Biochemist: Which surface does this nanobody cover on its target, a RidA family protein from Kordiimonas?

Structural biologist: One face of a helix, with the neighbouring strands and loops. The structures and binding effects are all predictions, as none of these binders has been made or tested.

Biochemist: Here is the target: MYKTLILALSLGVATTAYAGDKVVHHSSANPNAPYTPVVQHGNTLYLSGQLGYDENRKLPEGITAQTHNIMKRIKMLVDTHGSSMKHVVKCTAFLKDVAEWGDFNKVYTQYFEPGFRPARSAVGIGGVPAGARVEVECIAAFKE

And the starting nanobody, numbered sequentially: EVQLVESGGGLVQAGGSLRLSCVASGITLDDYIHAWYRQPPGNERDWVATIYGSITRYADSVKGRFTVSRDNAKNTLYLQMNSLEPEDTATYYCWDEAYWIWGQGTLVTVSS

Predicted starting complex, target first:
Amino acid sequence: MYKTLILALSLGVATTAYAGDKVVHHSSANPNAPYTPVVQHGNTLYLSGQLGYDENRKLPEGITAQTHNIMKRIKMLVDTHGSSMKHVVKCTAFLKDVAEWGDFNKVYTQYFEPGFRPARSAVGIGGVPAGARVEVECIAAFKE
Amino acid sequence: EVQLVESGGGLVQAGGSLRLSCVASGITLDDYIHAWYRQPPGNERDWVATIYGSITRYADSVKGRFTVSRDNAKNTLYLQMNSLEPEDTATYYCWDEAYWIWGQGTLVTVSS
Repeated sequence: MYKTLILALSLGVATTAYAGDKVVHHSSANPNAPYTPVVQHGNTLYLSGQLGYDENRKLPEGITAQTHNIMKRIKMLVDTHGSSMKHVVKCTAFLKDVAEWGDFNKVYTQYFEPGFRPARSAVGIGGVPAGARVEVECIAAFKE
Repeated sequence: EVQLVESGGGLVQAGGSLRLSCVASGITLDDYIHAWYRQPPGNERDWVATIYGSITRYADSVKGRFTVSRDNAKNTLYLQMNSLEPEDTATYYCWDEAYWIWGQGTLVTVSS
């Protein structure tokens, strides 16, 4: 047993310690925003709740179109930040009208492979900003 | 106002190379998140590459073939695409996360 074995062990130790305490704020362009769109703490990504705005920054009518836009935005954020939809661990859905839960689910489930759907709460609430039908926030594991 | 403008797309044979450019106006490209996405015909936009400060990340399908870079003096984001395959045929978009804005896209067609 010689230096080669010790060197291999040293390489294994160097990779794990740095993620545990790190907090990185990926701010929006608005310096006065009351929230940060993506915060990384160690190996965990915290996403601000997403609303169903389209590419023209307009909110389409109805929960189906809004949920498609929400899930696409979540996918963009996790892909961009070294994660993936398979590494989303928790989502919370805030529904303006809980009666729309079924229509929400029909869209929501399309964005996760079976067996990789995160833990979830979905609840009816008194209001969603901008008159939206739904808001979804997710937490993801950093895969890199 | 704030705009991203992609260029450099075109028709290329398999095995070839292209360099895409994304020129920003109305903002200064900085150390925040910028990304390339692509939309194959009839499909959704897919993530291709991210640059954040000195950190670069790539989708598995393009690792080793594509390189993202930024030239702050020219306010320009680049995507160098080598060893192109027909499956790389798509409209390529640059994206700024802080403003959540897209460019208009530039079409890349890879012929066999």

I wonder how recognition responds to lysine in place of the binder's Thr50, with histidine in place of Tyr99.

Structural biologist: Predicted recognition suffers badly, and the mutant has no reliable placement. Thr50 normally hydrogen-bonds to the backbone of target Thr80, while Tyr99 touches target Ala29. Long, charged lysine may not fit, but either swap could be responsible.

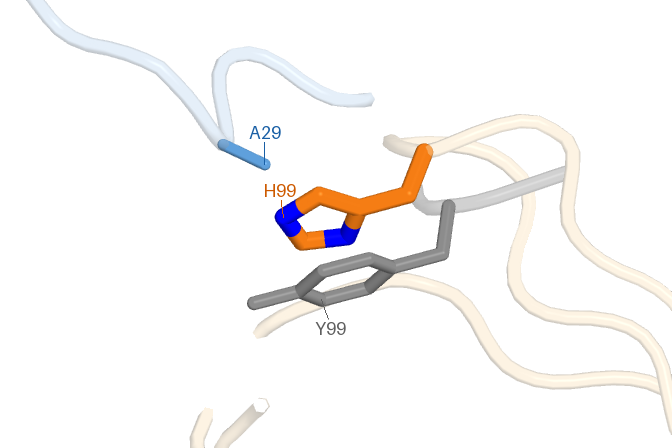
Histidine in place of Tyr99 near Ala29, with old side chains gray, new ones orange and target residues blue. These views use one predicted model apiece and draw its polar contacts as dashes; the text follows the consensus of the predictions, so the two can differ.

Biochemist: Will leucine in place of Ile33, with serine in place of Thr50, engage the target more strongly?

Structural biologist: Yes, more strongly, by prediction. Leucine trades the target's His26 for Thr80 and keeps His81. Serine retains the backbone hydrogen bond and also nestles against Thr80, though binder Tyr37 loses its hydrogen bond there. The pair may fit the helix more snugly, and this becomes the best design so far.

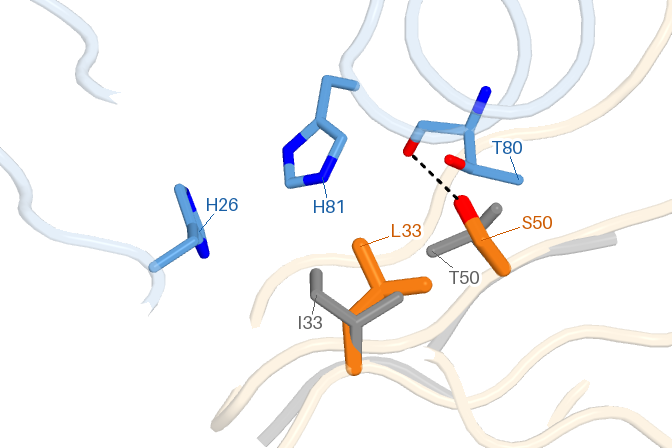
Leucine in place of Ile33 and serine in place of Thr50, with target His26, Thr80 and His81.

Biochemist: If we introduce isoleucine in place of Thr28, should the binder improve?

Structural biologist: No, expect no meaningful change. Neither side chain makes lasting contact with the target, so threonine stays.

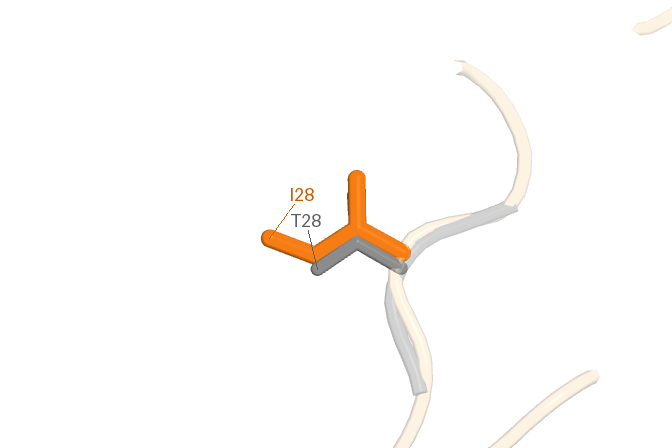
Isoleucine in place of Thr28, with no target residue close enough to draw.

Biochemist: Does phenylalanine in place of Glu97 damage the interface?

Structural biologist: No, it likely benefits binding. Glutamate touches the target's Leu77 and hydrogen-bonds to His81. Phenylalanine gives up that bond but touches both residues and reaches His26, Pro37 and Val38. This largely nonpolar pocket probably suits a ring better than a charge. Binder Arg57 also gains a salt bridge to target Glu144. We carry this mutant forward.

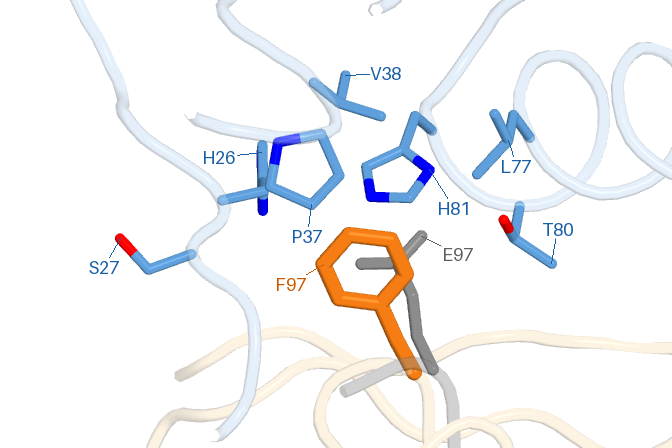
Phenylalanine in place of Glu97, among target His26, Pro37, Val38, Leu77 and His81.

Biochemist: Is tyrosine in place of Phe97, with isoleucine in place of Trp100, neutral?

Structural biologist: No, it is predicted to be very detrimental, leaving no trustworthy binding geometry. Tyrosine would bring a hydroxyl into that pocket, and isoleucine lacks the broad ring that covers target Arg73, Met76 and Leu77. I cannot separate their effects.

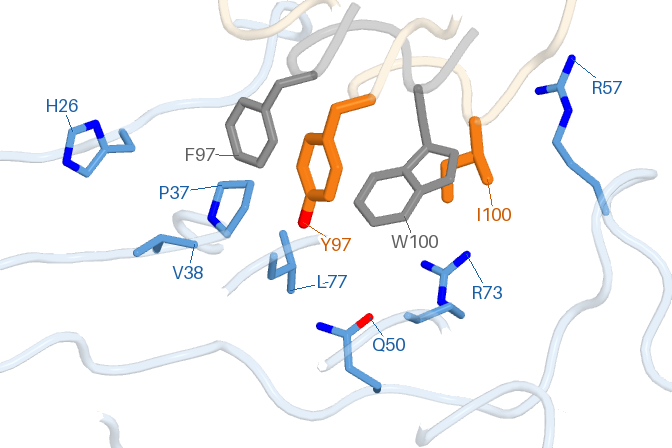
Tyrosine in place of Phe97 and isoleucine in place of Trp100, with target Pro37, Val38, Arg73 and Leu77.

Biochemist: Does threonine in place of Ser50, with arginine in place of Tyr52, weaken binding?

Structural biologist: No, predicted binding looks unaffected. Threonine keeps the backbone hydrogen bond to target Thr80, and arginine still meets His26, though not Val24. Preserving those contacts may be enough. The best design so far stands.

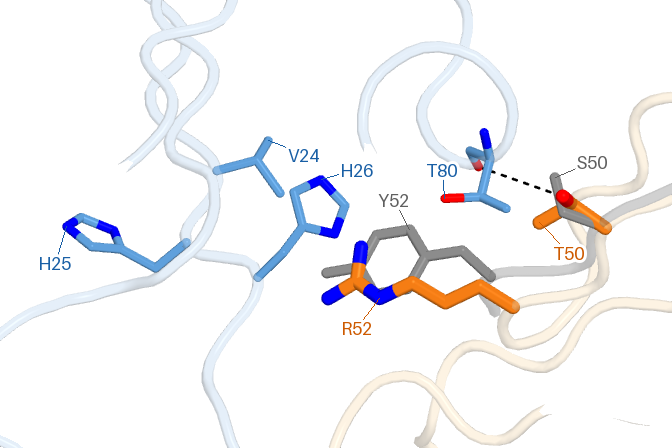
Threonine in place of Ser50 and arginine in place of Tyr52, with target Val24, His26 and Thr80.

Biochemist: How is recognition affected by phenylalanine in place of Tyr52 and valine in place of Phe97?

Structural biologist: It suffers greatly in the model. Phe52 keeps tyrosine's contacts, but Val97 reaches only the target's Ser27 and Pro37, and binder Ala98 loses its backbone bond to target Ala29. I suspect valine underfills the pocket and unsettles CDR3, the binder's third recognition loop.

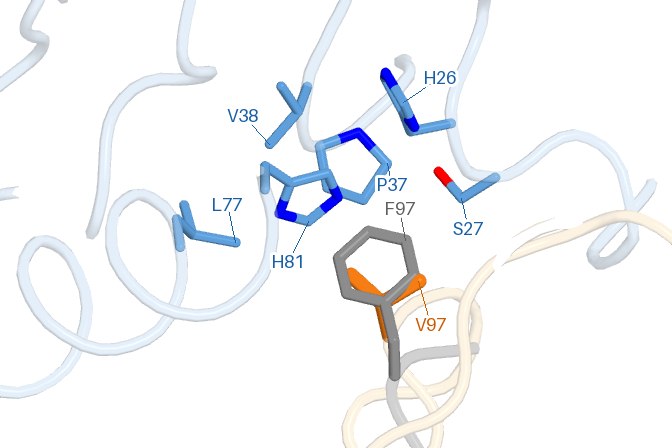
Valine in place of Phe97, with target His26, Ser27, Pro37, Val38, Leu77 and His81.

Biochemist: Will arginine in place of Leu33, with methionine in place of Tyr99, strengthen engagement?

Structural biologist: No, it should bind about as strongly. Arginine adds hydrogen bonds to target His26, His81 and the Thr80 backbone, but binder Ser50 loses its own, so gains may cancel losses. Methionine preserves the Ala29 contact and the backbone-mediated bond to the target's Arg57. Neither swap is kept.

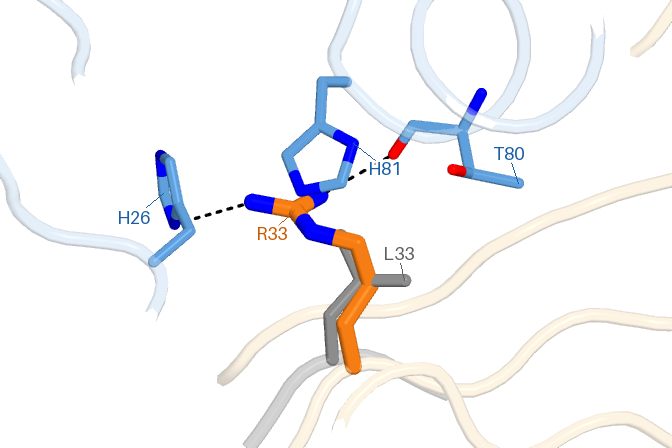
Arginine in place of Leu33, beside target His26, Thr80 and His81.

Biochemist: With tryptophan in place of Tyr52 and glycine in place of Ala98, should we expect improvement?

Structural biologist: No, expect about the same binding. Tryptophan covers target Val24 and His26 as tyrosine does. Glycine loses side-chain contact with target Ser28 and Ala29 but retains the backbone bond to Ala29, which may matter more. The design stays unchanged.

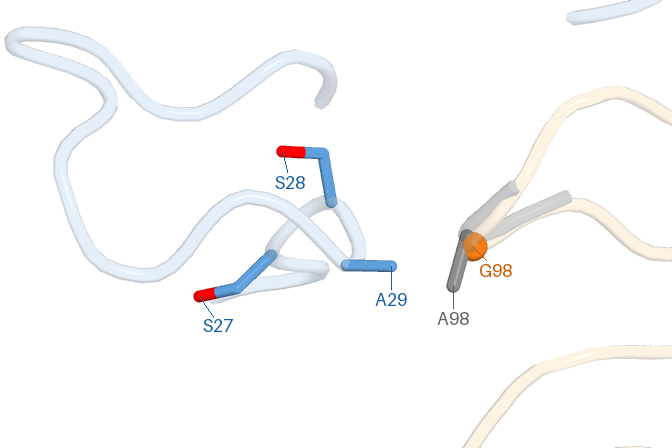
Glycine in place of Ala98, alongside target Ser27, Ser28 and Ala29.

Biochemist: Can you tell me whether proline in place of the binder's Arg57, with arginine in place of Tyr99, damages the interface?

Structural biologist: Yes, binding likely suffers, and the nanobody shifts. Proline retains only target Gly82, losing His81, Phe142 and the Glu144 salt bridge. Arg99 loses the backbone bond to the target's Arg57, perhaps through charge repulsion.

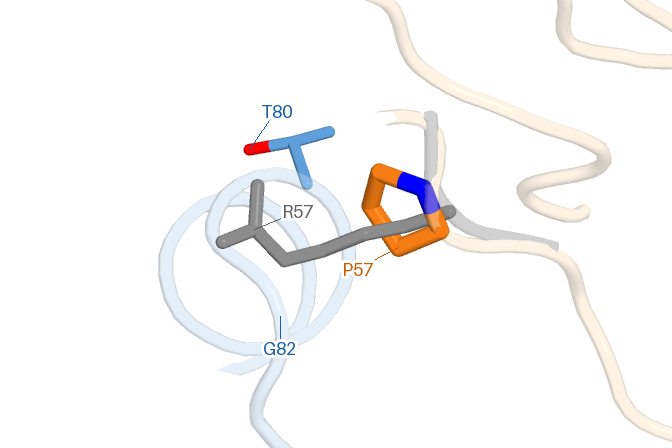
Proline in place of binder Arg57 near target Thr80 and Gly82, with the old binder laid onto the new pose.

Biochemist: Is aspartate in place of Ala98 neutral for binding?

Structural biologist: No, the prediction is sharply worse. Aspartate still hydrogen-bonds to target Ala29, but the backbone-to-backbone pairing disappears, as does binder Tyr99's bond to target Arg57. The carboxylate may disturb how the loops align.

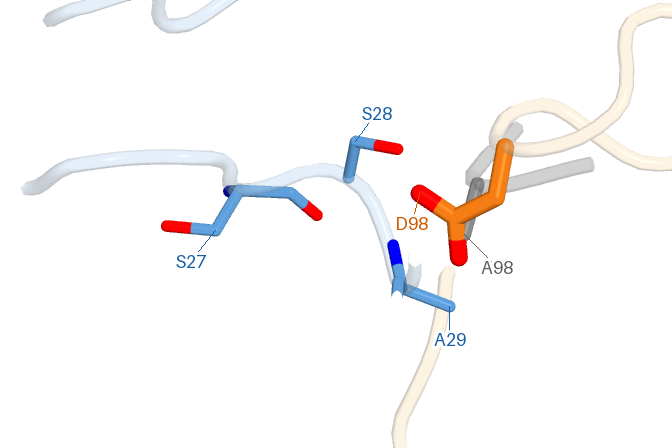
Aspartate in place of Ala98, beside target Ser27, Ser28 and Ala29.

Biochemist: Does leucine in place of Ala98, with glutamate in place of Trp100, weaken binding?

Structural biologist: Yes, severely, by prediction, and the mutant's position is uncertain. Glutamate would replace a ring with a charge against the target's nonpolar Met76 and Leu77. That seems costly, though leucine may contribute.

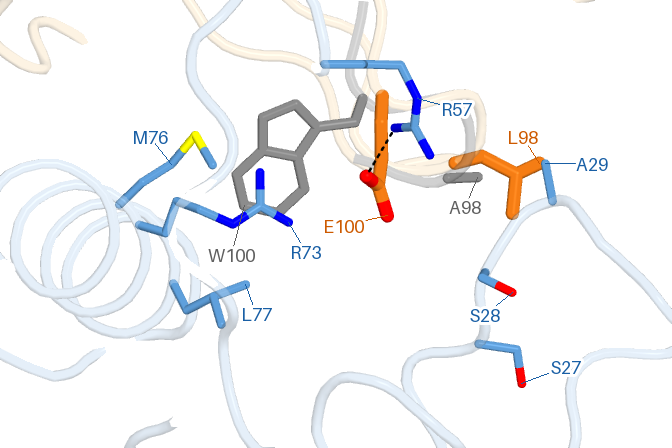
Leucine in place of Ala98 and glutamate in place of Trp100, with target Ala29, Arg73, Met76 and Leu77.

Biochemist: What happens to recognition with proline in place of Leu33 and lysine in place of the binder's Arg57?

Structural biologist: Modelled recognition falls steeply. Proline loses target Thr80, and binder Ser50 loses its hydrogen bond there. Lysine keeps the charge but touches only target Gly82. New hydrogen bonds from binder Tyr52 apparently cannot compensate.

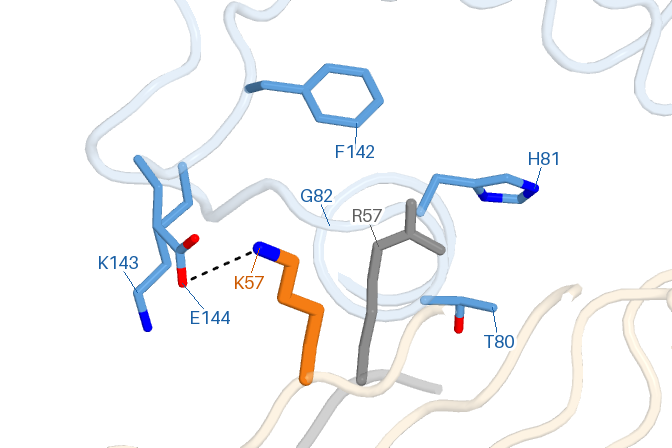
Lysine in place of binder Arg57, with target His81, Gly82, Phe142 and Glu144.

Biochemist: Will tyrosine in place of the binder's Arg57, with lysine in place of Ala98, give stronger engagement?

Structural biologist: Yes, stronger binding is predicted. Tyrosine rests against target His81 and Gly82, giving up Phe142 and Glu144. Lysine keeps the backbone pairing and extends to target Ser27, while binder Asp60 gains a salt bridge to target Lys143. Either swap could be helping, and both enter the best design so far.

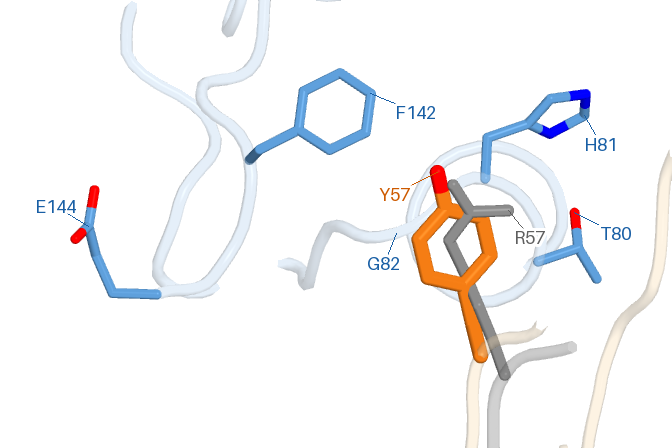
Tyrosine in place of binder Arg57, with target His81, Gly82, Phe142 and Glu144.

Biochemist: Should methionine in place of Tyr52, with tryptophan in place of Tyr57, improve the binder?

Structural biologist: No, expect a decline. Tryptophan adds contact with target Thr80 and Phe142, but methionine loses Val24, and the salt bridge to Lys143 disappears. Those losses may outweigh the larger ring's reach.

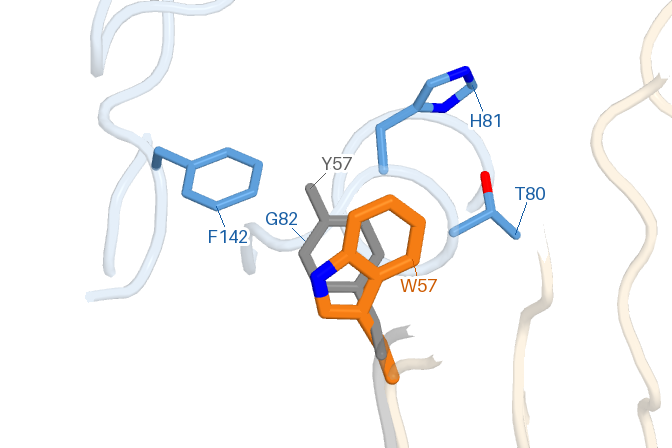
Tryptophan in place of Tyr57, with target Thr80, His81, Gly82 and Phe142.

Biochemist: Does proline in place of Tyr57, on its own, harm the interface?

Structural biologist: Yes, binding likely suffers. Proline touches target Gly82 but not His81, and binder Lys98 slips off target Ser27. Proline is probably too short, and may also strain its loop.

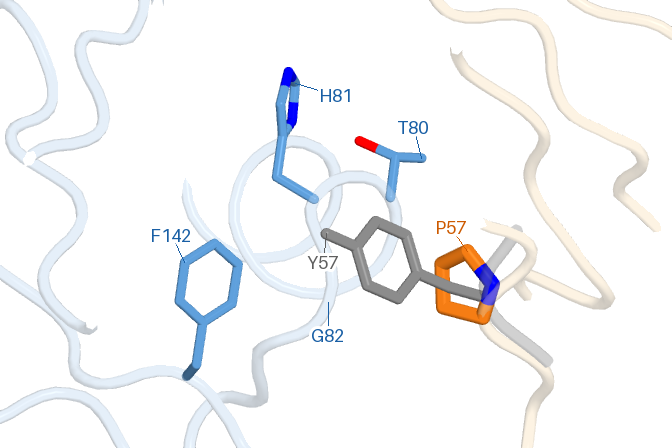
Proline in place of Tyr57, near target His81 and Gly82.

Biochemist: Is alanine in place of Trp95, with valine in place of Phe97, neutral?

Structural biologist: No, it is predicted to be highly detrimental, with no dependable docking. Trp95 covers target Met76 and Thr80, and Phe97 fills the adjacent pocket. Shrinking both probably removes too much nonpolar contact.

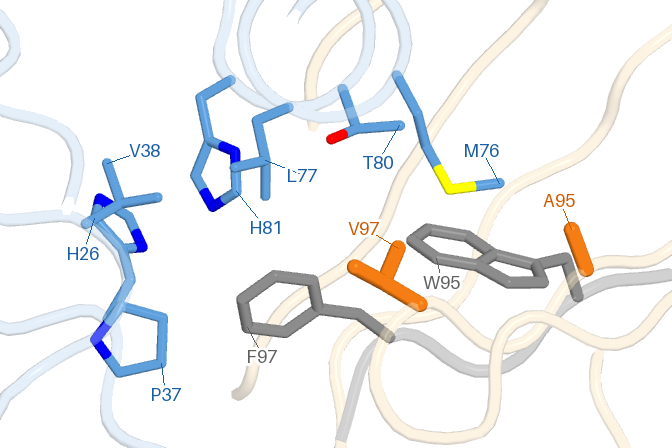
Alanine in place of Trp95 and valine in place of Phe97, with target Pro37, Met76, Leu77 and Thr80.

Biochemist: Does threonine in place of Ile55, with glycine in place of Lys98, weaken binding?

Structural biologist: No, computed binding looks unchanged. Ile55 only grazes target Lys22, and threonine makes no steady contact. Glycine again preserves the backbone bond to target Ala29, suggesting lysine's side chain is dispensable. Neither swap is adopted.

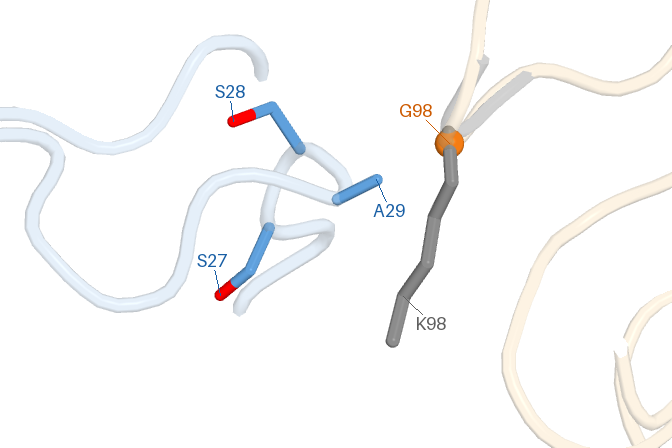
Glycine in place of Lys98, alongside target Ser27, Ser28 and Ala29.

Biochemist: Which design comes out best overall?

Structural biologist: The one carrying Leu33, Ser50, Tyr57, Phe97 and Lys98. Its interface is confidently modelled, and it is predicted to bind far better than the start: EVQLVESGGGLVQAGGSLRLSCVASGITLDDYLHAWYRQPPGNERDWVASIYGSITYYADSVKGRFTVSRDNAKNTLYLQMNSLEPEDTATYYCWDFKYWIWGQGTLVTVSS

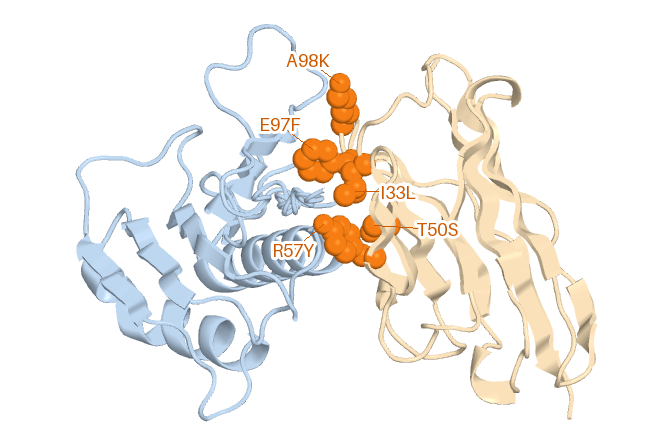
The final complex, target pale blue and binder pale orange, with changed side chains as orange spheres.

Biochemist: So what does this target want from a binder?

Structural biologist: The predictions favor phenylalanine at binder position 97, filling the pocket of target His26, Pro37, Val38, Leu77 and His81. They favor keeping Trp95 and Trp100 against the helix, although both are only changed alongside other swaps. Leu33 with a small hydroxyl side chain at 50 suits target Thr80, and Tyr57 suits target His81 and Gly82. Binder position 98 should preserve its backbone pairing with target Ala29, as alanine, glycine and lysine can, while 52 tolerates several large side chains. The predictions argue against aspartate at 98, proline at 57, and shrinking the aromatic side chains of CDR3 that cover the helix and pocket.